# Side-chain chemistry at a nanobody interface with a small secreted protein

A site built mostly of strands and loops poses a mixed chemical problem: a binder must cover exposed aromatic rings without stranding the polar groups among them. Here the site belonged to a small secreted protein from Sordariomycetes, and the binder was a nanobody.

Target sequence: MKFTTSLFALAAATGAVAAPSTPLEAVSMMVATPMWTIESMQRTCDKPDTTCTWNFKINTGSGAATACKYVVKASKNASQANGGPVKCGTFTVTSGWSGQFGPDNGFTTLSVVSNKKQIVYPSYTDKQVSGGKVVKPDQKYAPASLP

Starting nanobody: QVQLVESGGGLVQPGGSLRLSCAASGFTFATAVNYIMGWFRQAPGQGLEAVAAIFLSGGQTYYADSVKGRFTISRDNSKNTLYLQMNSLRAEDTAVYYCAAKKLSDGSLGDDYDYWGQGTLVTVSS

The predicted pose of the binder on its target:
Amino acid sequence: MKFTTSLFALAAATGAVAAPSTPLEAVSMMVATPMWTIESMQRTCDKPDTTCTWNFKINTGSGAATACKYVVKASKNASQANGGPVKCGTFTVTSGWSGQFGPDNGFTTLSVVSNKKQIVYPSYTDKQVSGGKVVKPDQKYAPASLP
Amino acid sequence: QVQLVESGGGLVQPGGSLRLSCAASGFTFATAVNYIMGWFRQAPGQGLEAVAAIFLSGGQTYYADSVKGRFTISRDNSKNTLYLQMNSLRAEDTAVYYCAAKKLSDGSLGDDYDYWGQGTLVTVSS
């Protein structure tokens, strides 16, 4: 007969194993959540600033990265225009520009949504993407679920 | 219902420090990755100025040039609270400071913030 001790030990150890509490940093576990990487982000705008093309790859850590060519058009100031939705493989991309910190501190926020309702919100300053330079290092984001 | 309540304002001498807090309810920082949180300020007789913002999803932060290197935006998910650490304060930092939240969506990624607190006054004076 297993001195039900095994069961009691397991039950008591569940307390230890279940580490109930602030379990060890629920925050730490969120930090360890699989990250999406937005690879090789590059924005190129035409001379009149009526078409900006964002080229990047979406790497979810699962399978091959998805290449995306995301085009924003506007009659003027496309580099400061909202854009999308646009399909990139199974992903949908939308973007918005913000000048809230003044003209020299503009930034663009993207939404990148999978067909499984996972989403990231990458963001890049105008300075990071100016002159068509590739953003280095690649930026990473913890995805969240949409309802 | 989303509510934002600021605290921590007060009178401080130039060169001093203050930490503002913004307690949020109606959403949880740990799970609500679709928000930008921001601090705004309005000095007497002036328009509203964006001070700092943080993305809850990736933790990216943005600052106005006037506060870079002196102010730090941060959050504590366990307390559902946004902070603004203000160091090396100057007289021109005197303002009512507002906490704000923008709910991000596929169709709303601009700079219109949806929710605002009541404000907390910071006075920097000798």
């Amino acid at each position: 007969m297993k001195f039900t001790t095994s069961l009691f030990a397991l039950a008591a150890a569940t307390g230890a194993v279940a580490a109930p509490s602030t379990p060890l940093e629920a925050v730490s576990m969120m930090v360890a959540t699989p990250m999406w990487t937005i690879e090789s982000m590059q924005r190129t705008c035409d001379k009149p600033d009526t078409t900006c093309t964002w080229n990047f790859k979406i790497n979810t850590g699962s399978g091959a990265a998805t290449a995306c060519k995301y085009v924003v058009k506007a009659s003027k100031n496309a580099s400061q225009a909202n854009g999308g939705p646009v399909k990139c493989g199974t992903f949908t991309v939308t973007s918005g520009w913000s000048g809230q910190f003044g003209p020299d501190n503009g930034f663009t926020t993207l939404s990148v949504v999978s067909n499984k309702k996972q989403i990231v919100y990458p963001s890049y300053t105008d300075k990071q993407v100016s002159g068509g330079k590739v953003v280095k290092p690649d930026q990473k984001y913890a995805p969240a679920s949409l309802p | 219902q989303v509510q934002l309540v600021e605290s921590g304002g007060g009178l401080v001498q130039p060169g001093g420090s203050l930490r503002l807090s913004c307690a949020a309810s109606g959403f949880t920082f740990a799970t609500a990755v679709n928000y930008i949180m921001g601090w705004f300020r309005q000095a007497p007789g002036q328009g509203l100025e964006a001070v700092a913002a943080i993305f809850l999803s990736g933790g990216q932060t943005y600052y106005a040039d006037s506060v870079k290197g002196r102010f730090t935006i941060s959050r504590d998910n366990s307390k559902n609270t946004l902070y603004l650490q203000m160091n090396s304060l100057r007289a021109e930092d005197t303002a009512v400071y507002y906490c704000a939240a923008k709910k991000l969506s596929d169709g709303s990624l601009g700079d219109d913030y949806d929710y605002w607190g009541q404000g907390t006054l910071v006075t920097v004076s000798s």

All structures and binding outcomes were predictions, with no affinity measurements behind them. Numbering runs sequentially along each chain rather than following an antibody scheme. Each step mutated the nanobody, starting from the best design so far.

## Asp112→Asn

Asp112, in CDR3, made no lasting contact with the target. Its mutation to asparagine was predicted to be affinity-neutral and was not kept. The amide also found no steady partner, suggesting that this charge mattered little.

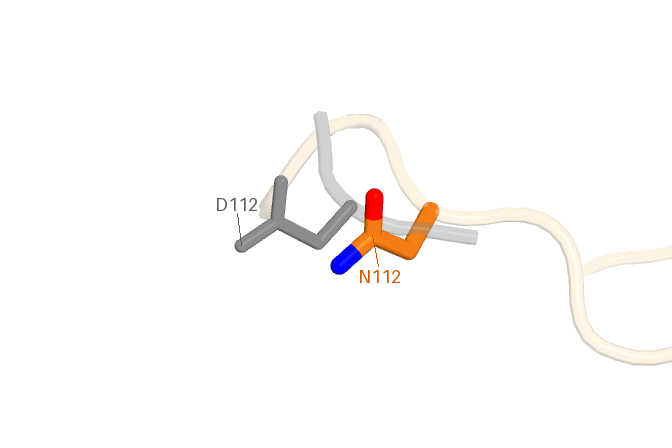
Asp112→Asn, with no target residue near enough to draw; close-ups show old side chains in gray, new ones in orange and target residues in blue. Only one of the repeated predictions is pictured each time, with dashes for its possible hydrogen bonds; some don't hold up in repeat predictions, and the text doesn't count them.

## Leu104→Tyr and Asp106→Lys

In CDR3, Leu104 rested on target Tyr121, while Asp106 grazed target Thr94 and Ser111. Together, the mutations disfavored predicted binding and were dropped. Tyr104 additionally reached target Thr109, but Lys106 made only glancing contacts. Binder Leu109 lost target Thr109, and binder Gln60 its hydrogen bond to target Ser123, which may explain the cost.

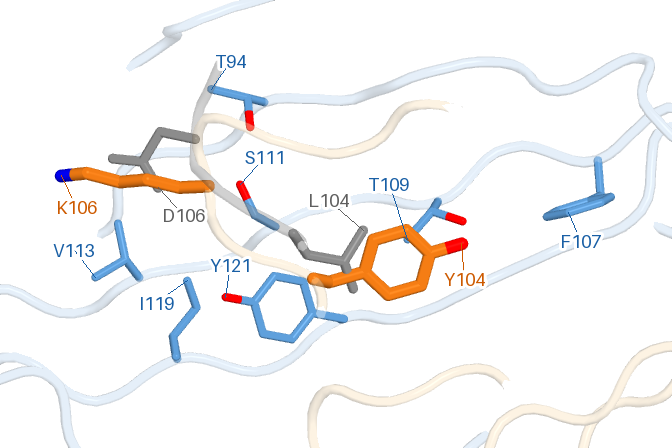
Leu104→Tyr and Asp106→Lys near target Thr94, Thr109, Ile119 and Tyr121.

## Ala53→Trp and Leu109→Thr

Ala53 in CDR2 touched target Phe101, and Leu109 in CDR3 covered target Thr94, Ser95, Thr109 and Tyr121. The best design so far remained much the better predicted binder. In a different pose, Trp53 met target Phe101 and Asn105, while the new threonine had no steady contact. Crowding, lost hydrophobic cover or both could have been responsible.

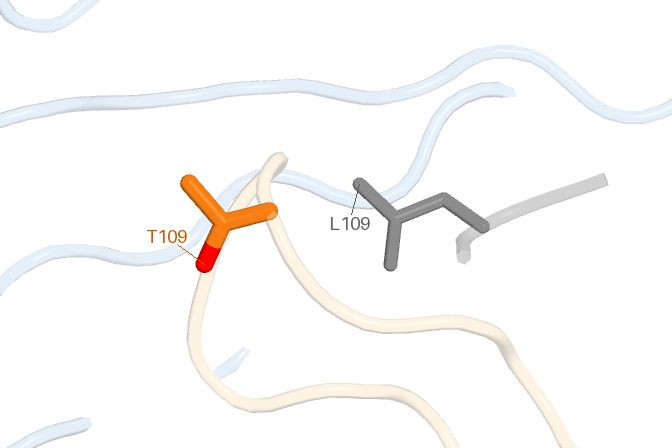
Leu109→Thr, with the old binder laid onto the new pose and no target residue near enough to draw.

## Ser57→Tyr and Tyr113→His

Ser57 in CDR2 brushed target Ala142, while Tyr113 in CDR3 lay against target Gln100 and hydrogen-bonded to it. Predicted binding fell sharply, and the pair was discarded. No reliable pose emerged, so excess bulk at 57 and a lost bond at 113 remained conjectures.

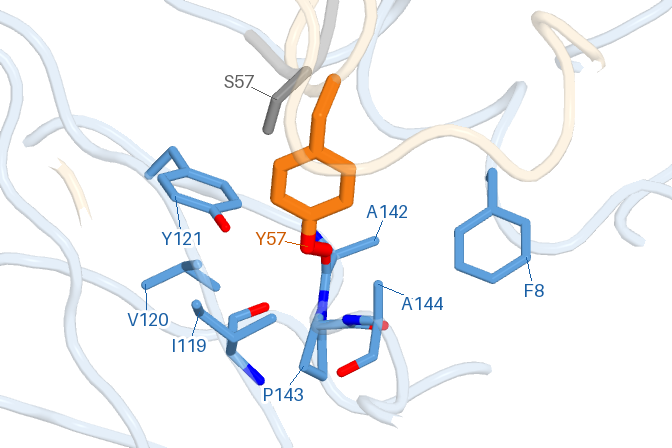
Ser57→Tyr near target Tyr121, Ala142, Pro143 and Ala144.

## Phe55→Glu and Tyr62→Asp

In CDR2, Phe55 contacted target Phe107, Thr109 and Ser123. Tyr62 met target Phe101, Phe107 and Thr125 and hydrogen-bonded to Ser123. The doubly acidic form was predicted to grip far less tightly and was rejected. It could not be placed with confidence, plausibly because carboxylates are costly to bury against phenylalanine rings.

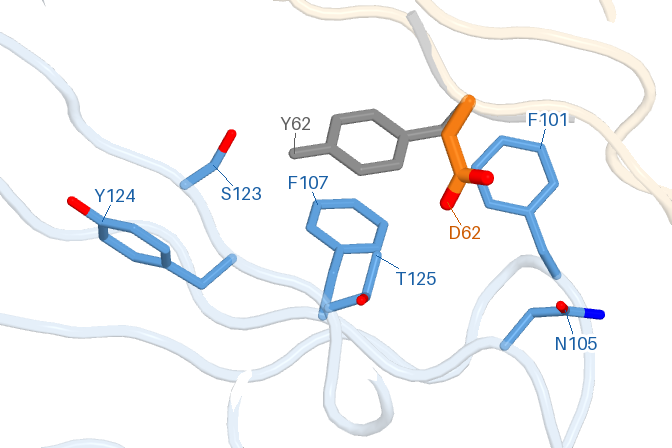
Tyr62→Asp, laid onto the earlier design's pose, near target Phe101, Phe107 and Ser123.

## Val33→Pro and Ser57→Gly

Val33 in CDR1 touched target Ala144, and Ser57 lay at the edge of target Ala142. With both mutations, the modelled hold tightened, and they were carried forward. Pro33 spanned both alanines, while Gly57 formed a backbone-to-backbone hydrogen bond with Ala142. In the shifted pose, binder Asn34 also reached Ala144. Glycine may have let the backbones approach, although neither mutation was tested alone.

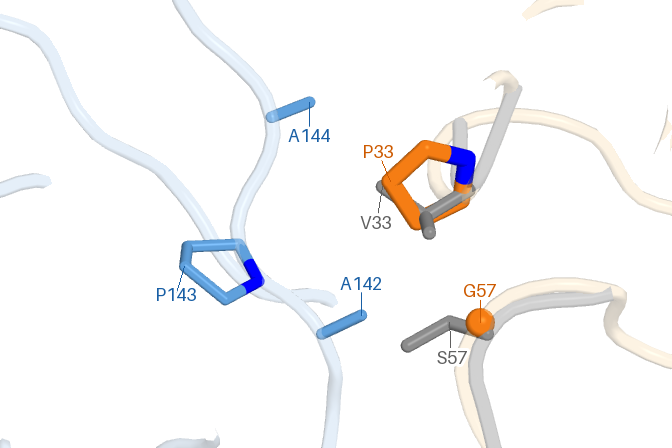
Val33→Pro and Ser57→Gly near target Ala142, Pro143 and Ala144, with the old binder laid onto the new pose.

## Pro33→Val and Asp106→Tyr

Pro33 lay on target Ala142 and Ala144, and Asp106 had a backbone hydrogen bond with target Thr94. The pair was computed to be affinity-neutral and was not adopted. The pose moved, Val33 kept only Ala144, and binder Gly57 lost its bond. Tyr106 exchanged the Thr94 bond for packing against target Ile119, perhaps offsetting these losses.

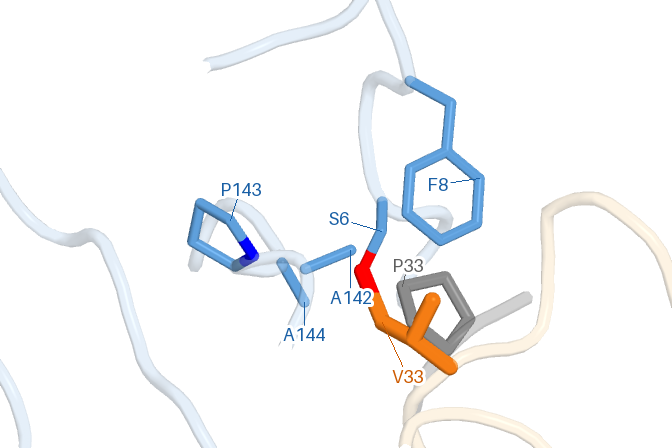
Pro33→Val near target Ala142, Pro143 and Ala144.

## Pro33→Phe

Pro33, still against target Ala142 and Ala144, was next replaced alone. Phenylalanine favored predicted binding and was retained. Its ring kept both alanines and added target Thr33 and Pro143, while binder Gln60 gained a hydrogen bond to the backbone of target Tyr121. The broader side chain probably covered this largely nonpolar loop surface more fully.

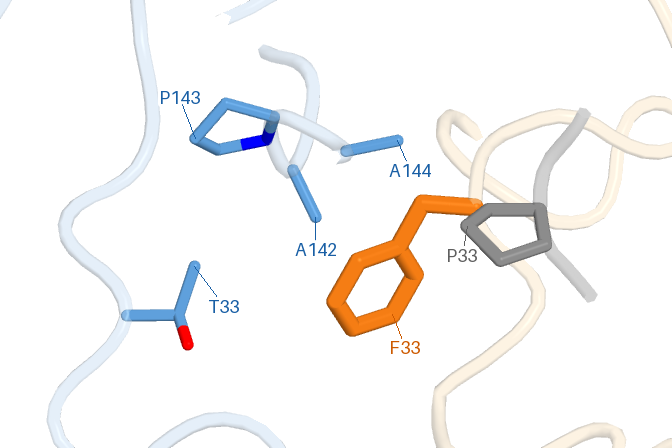
Pro33→Phe near target Thr33, Ala142, Pro143 and Ala144.

## Phe33→Val and Leu104→Val

Phe33 covered that loop surface, while Leu104 engaged target Tyr121 through packing and a backbone hydrogen bond. Predicted binding dropped steeply, and neither valine was kept. Val33 lost target Thr33 and Pro143, whereas Val104 preserved both interactions. The pose shifted, and binder Gln60 and Tyr62 lost bonds to the target backbone. Removing the ring probably contributed, though shortening residue 104 may also have mattered.

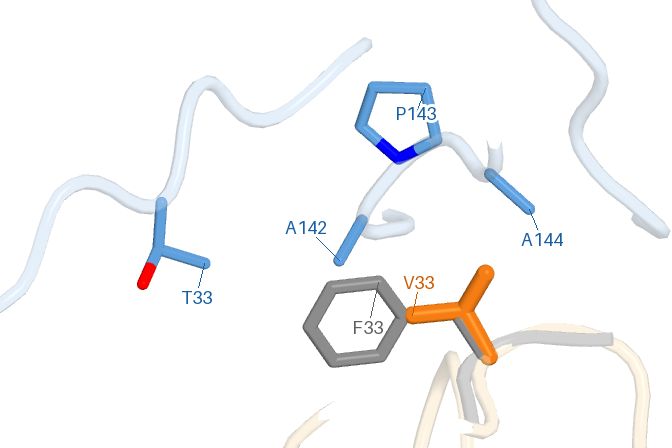
Phe33→Val near target Thr33, Ala142, Pro143 and Ala144.

## Leu104→Arg

Leu104, the partner of target Tyr121, was then mutated alone. The best design so far was predicted to bind far better than this variant and stayed in place. Arg104 kept the Tyr121 interactions and reached target Thr109, but the pose moved, breaking the bonds from binder Gly57 and Tyr62 to the target backbone. Like tyrosine earlier, a longer residue seemed to gain contact at the expense of the wider fit.

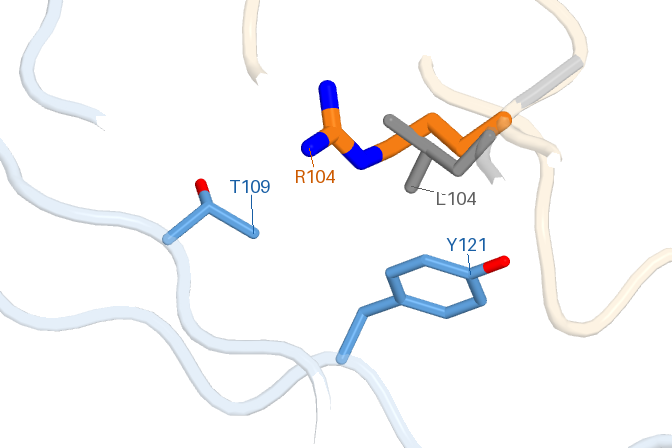
Leu104→Arg near target Thr109 and Tyr121.

## Tyr62→Phe and Asp106→Trp

Besides its ring contacts, Tyr62 hydrogen-bonded to the side chain and backbone of target Ser123; Asp106 had its backbone bond with target Thr94. The computed hold loosened greatly, and both mutations were dropped. In a shifted pose, Phe62 kept the packing without the bonds, and Trp106 merely leaned on Thr94. The missing hydroxyl was a likely cause, although the bulky tryptophan could not be excluded.

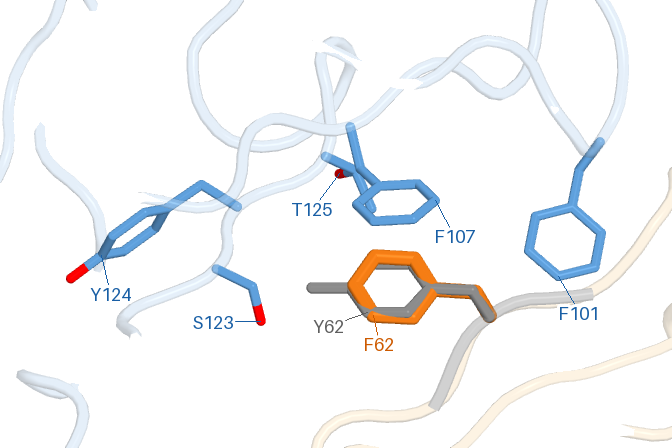
Tyr62→Phe near target Phe101, Phe107, Ser123 and Thr125.

## Asn34→Asp and Asp106→Pro

Asn34 in CDR1 touched target Tyr121 and Ala144, and Asp106 remained bonded to target Thr94. The pair was predicted to be affinity-enhancing and was carried forward. Asp34 kept the same partners, while Pro106 preserved the backbone bond and added contact with target Ile119. Proline may have supplied nonpolar surface and stiffened the loop, but its effect was not separated from that of Asp34.

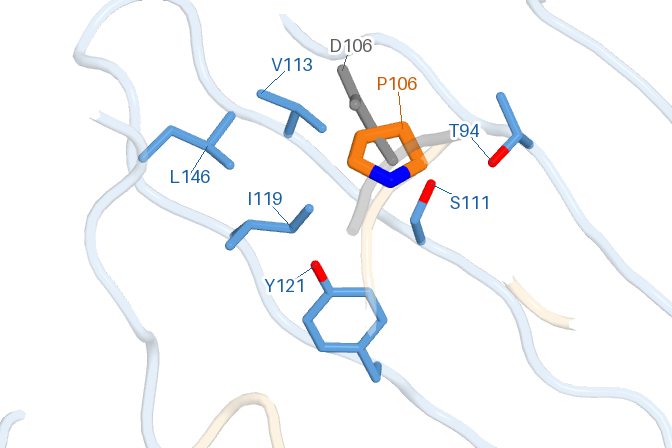
Asp106→Pro near target Thr94, Ser111 and Ile119.

## Asp34→Ile

Asp34 sat against target Tyr121 and Ala144. Isoleucine strongly disfavored modelled binding and was rejected. It made no stable contact, and the neighboring binder Phe33 lost target Ala142 and Pro143. Since asparagine and aspartate both fitted, a branched, nonpolar residue may have disturbed the arrangement of CDR1.

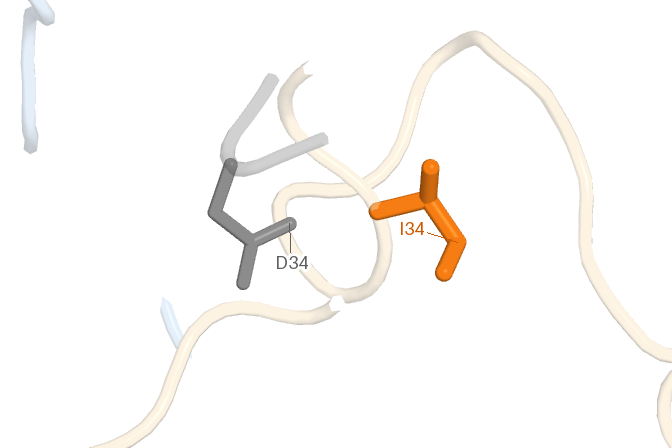
Asp34→Ile, with the old binder laid onto the new pose and no target residue near enough to draw.

## Phe33→Trp and Ser105→Met

Phe33 covered target Thr33 and Ala142 through Ala144, while Ser105 in CDR3 skimmed target Tyr121. The best design so far remained the better predicted binder. Both new residues kept their predecessors' contacts, but binder Gly57 lost its bond and binder Gln60 parted from target Tyr141. Added bulk at either position may have displaced CDR2.

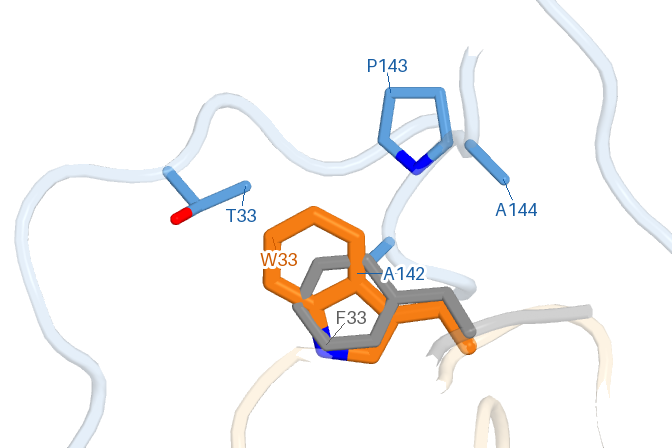
Phe33→Trp near target Thr33, Ala142, Pro143 and Ala144.

## Phe55→Thr

Phe55 lay across target Phe107, Thr109 and Ser123. Predicted binding went down with threonine, which was not kept. Thr55 only grazed Ser123, binder Gly57 and Gln60 lost hydrogen bonds, and binder Phe33 lost target Pro143. The ring at 55 probably filled space that threonine could not, steadying its neighbors.

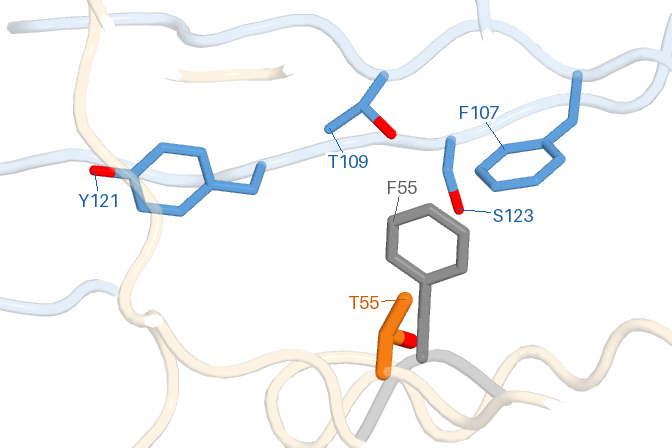
Phe55→Thr near target Phe107, Thr109, Tyr121 and Ser123.

## Val33→Phe, Asn34→Asp, Ser57→Gly and Asp106→Pro

The best design of the series carried these mutations and was predicted to bind far better than the starting nanobody, with a confidently modelled interface.

Final nanobody: QVQLVESGGGLVQPGGSLRLSCAASGFTFATAFDYIMGWFRQAPGQGLEAVAAIFLGGGQTYYADSVKGRFTISRDNSKNTLYLQMNSLRAEDTAVYYCAAKKLSPGSLGDDYDYWGQGTLVTVSS

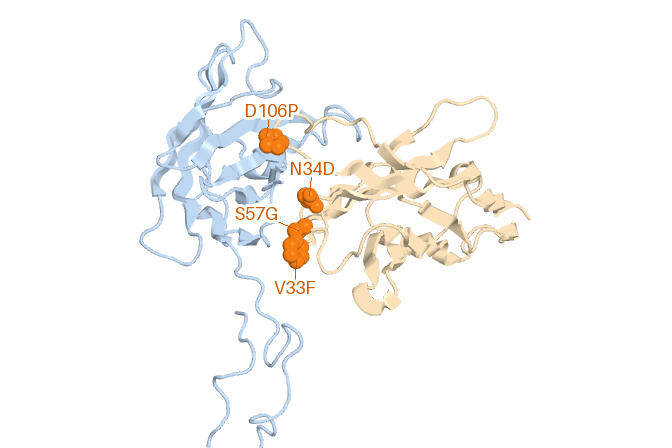
The final complex, with the target in pale blue, the binder in pale orange and side chains that differ from the start as orange spheres.

The predictions favored aromatic CDR2 residues over the target's phenylalanines: Phe55 against target Phe107, and Tyr62 against target Phe101 and Phe107, its hydroxyl bonded to target Ser123. Along the target loop from Ala142 to Ala144, they favored phenylalanine at binder position 33, a compact polar residue at 34 and glycine at 57. In CDR3, they preferred leucines at 104 and 109 against target Tyr121 and proline at 106 beside target Ile119, with Tyr113 bonded to target Gln100. The evidence for binder positions 57, 62, 106, 109 and 113 came only from paired mutations.

The predictions argued against replacing the CDR2 rings with small or acidic residues, lengthening binder residue 104 or placing isoleucine at 34. An added local contact was a poor guide when hydrogen bonds elsewhere in the interface were lost.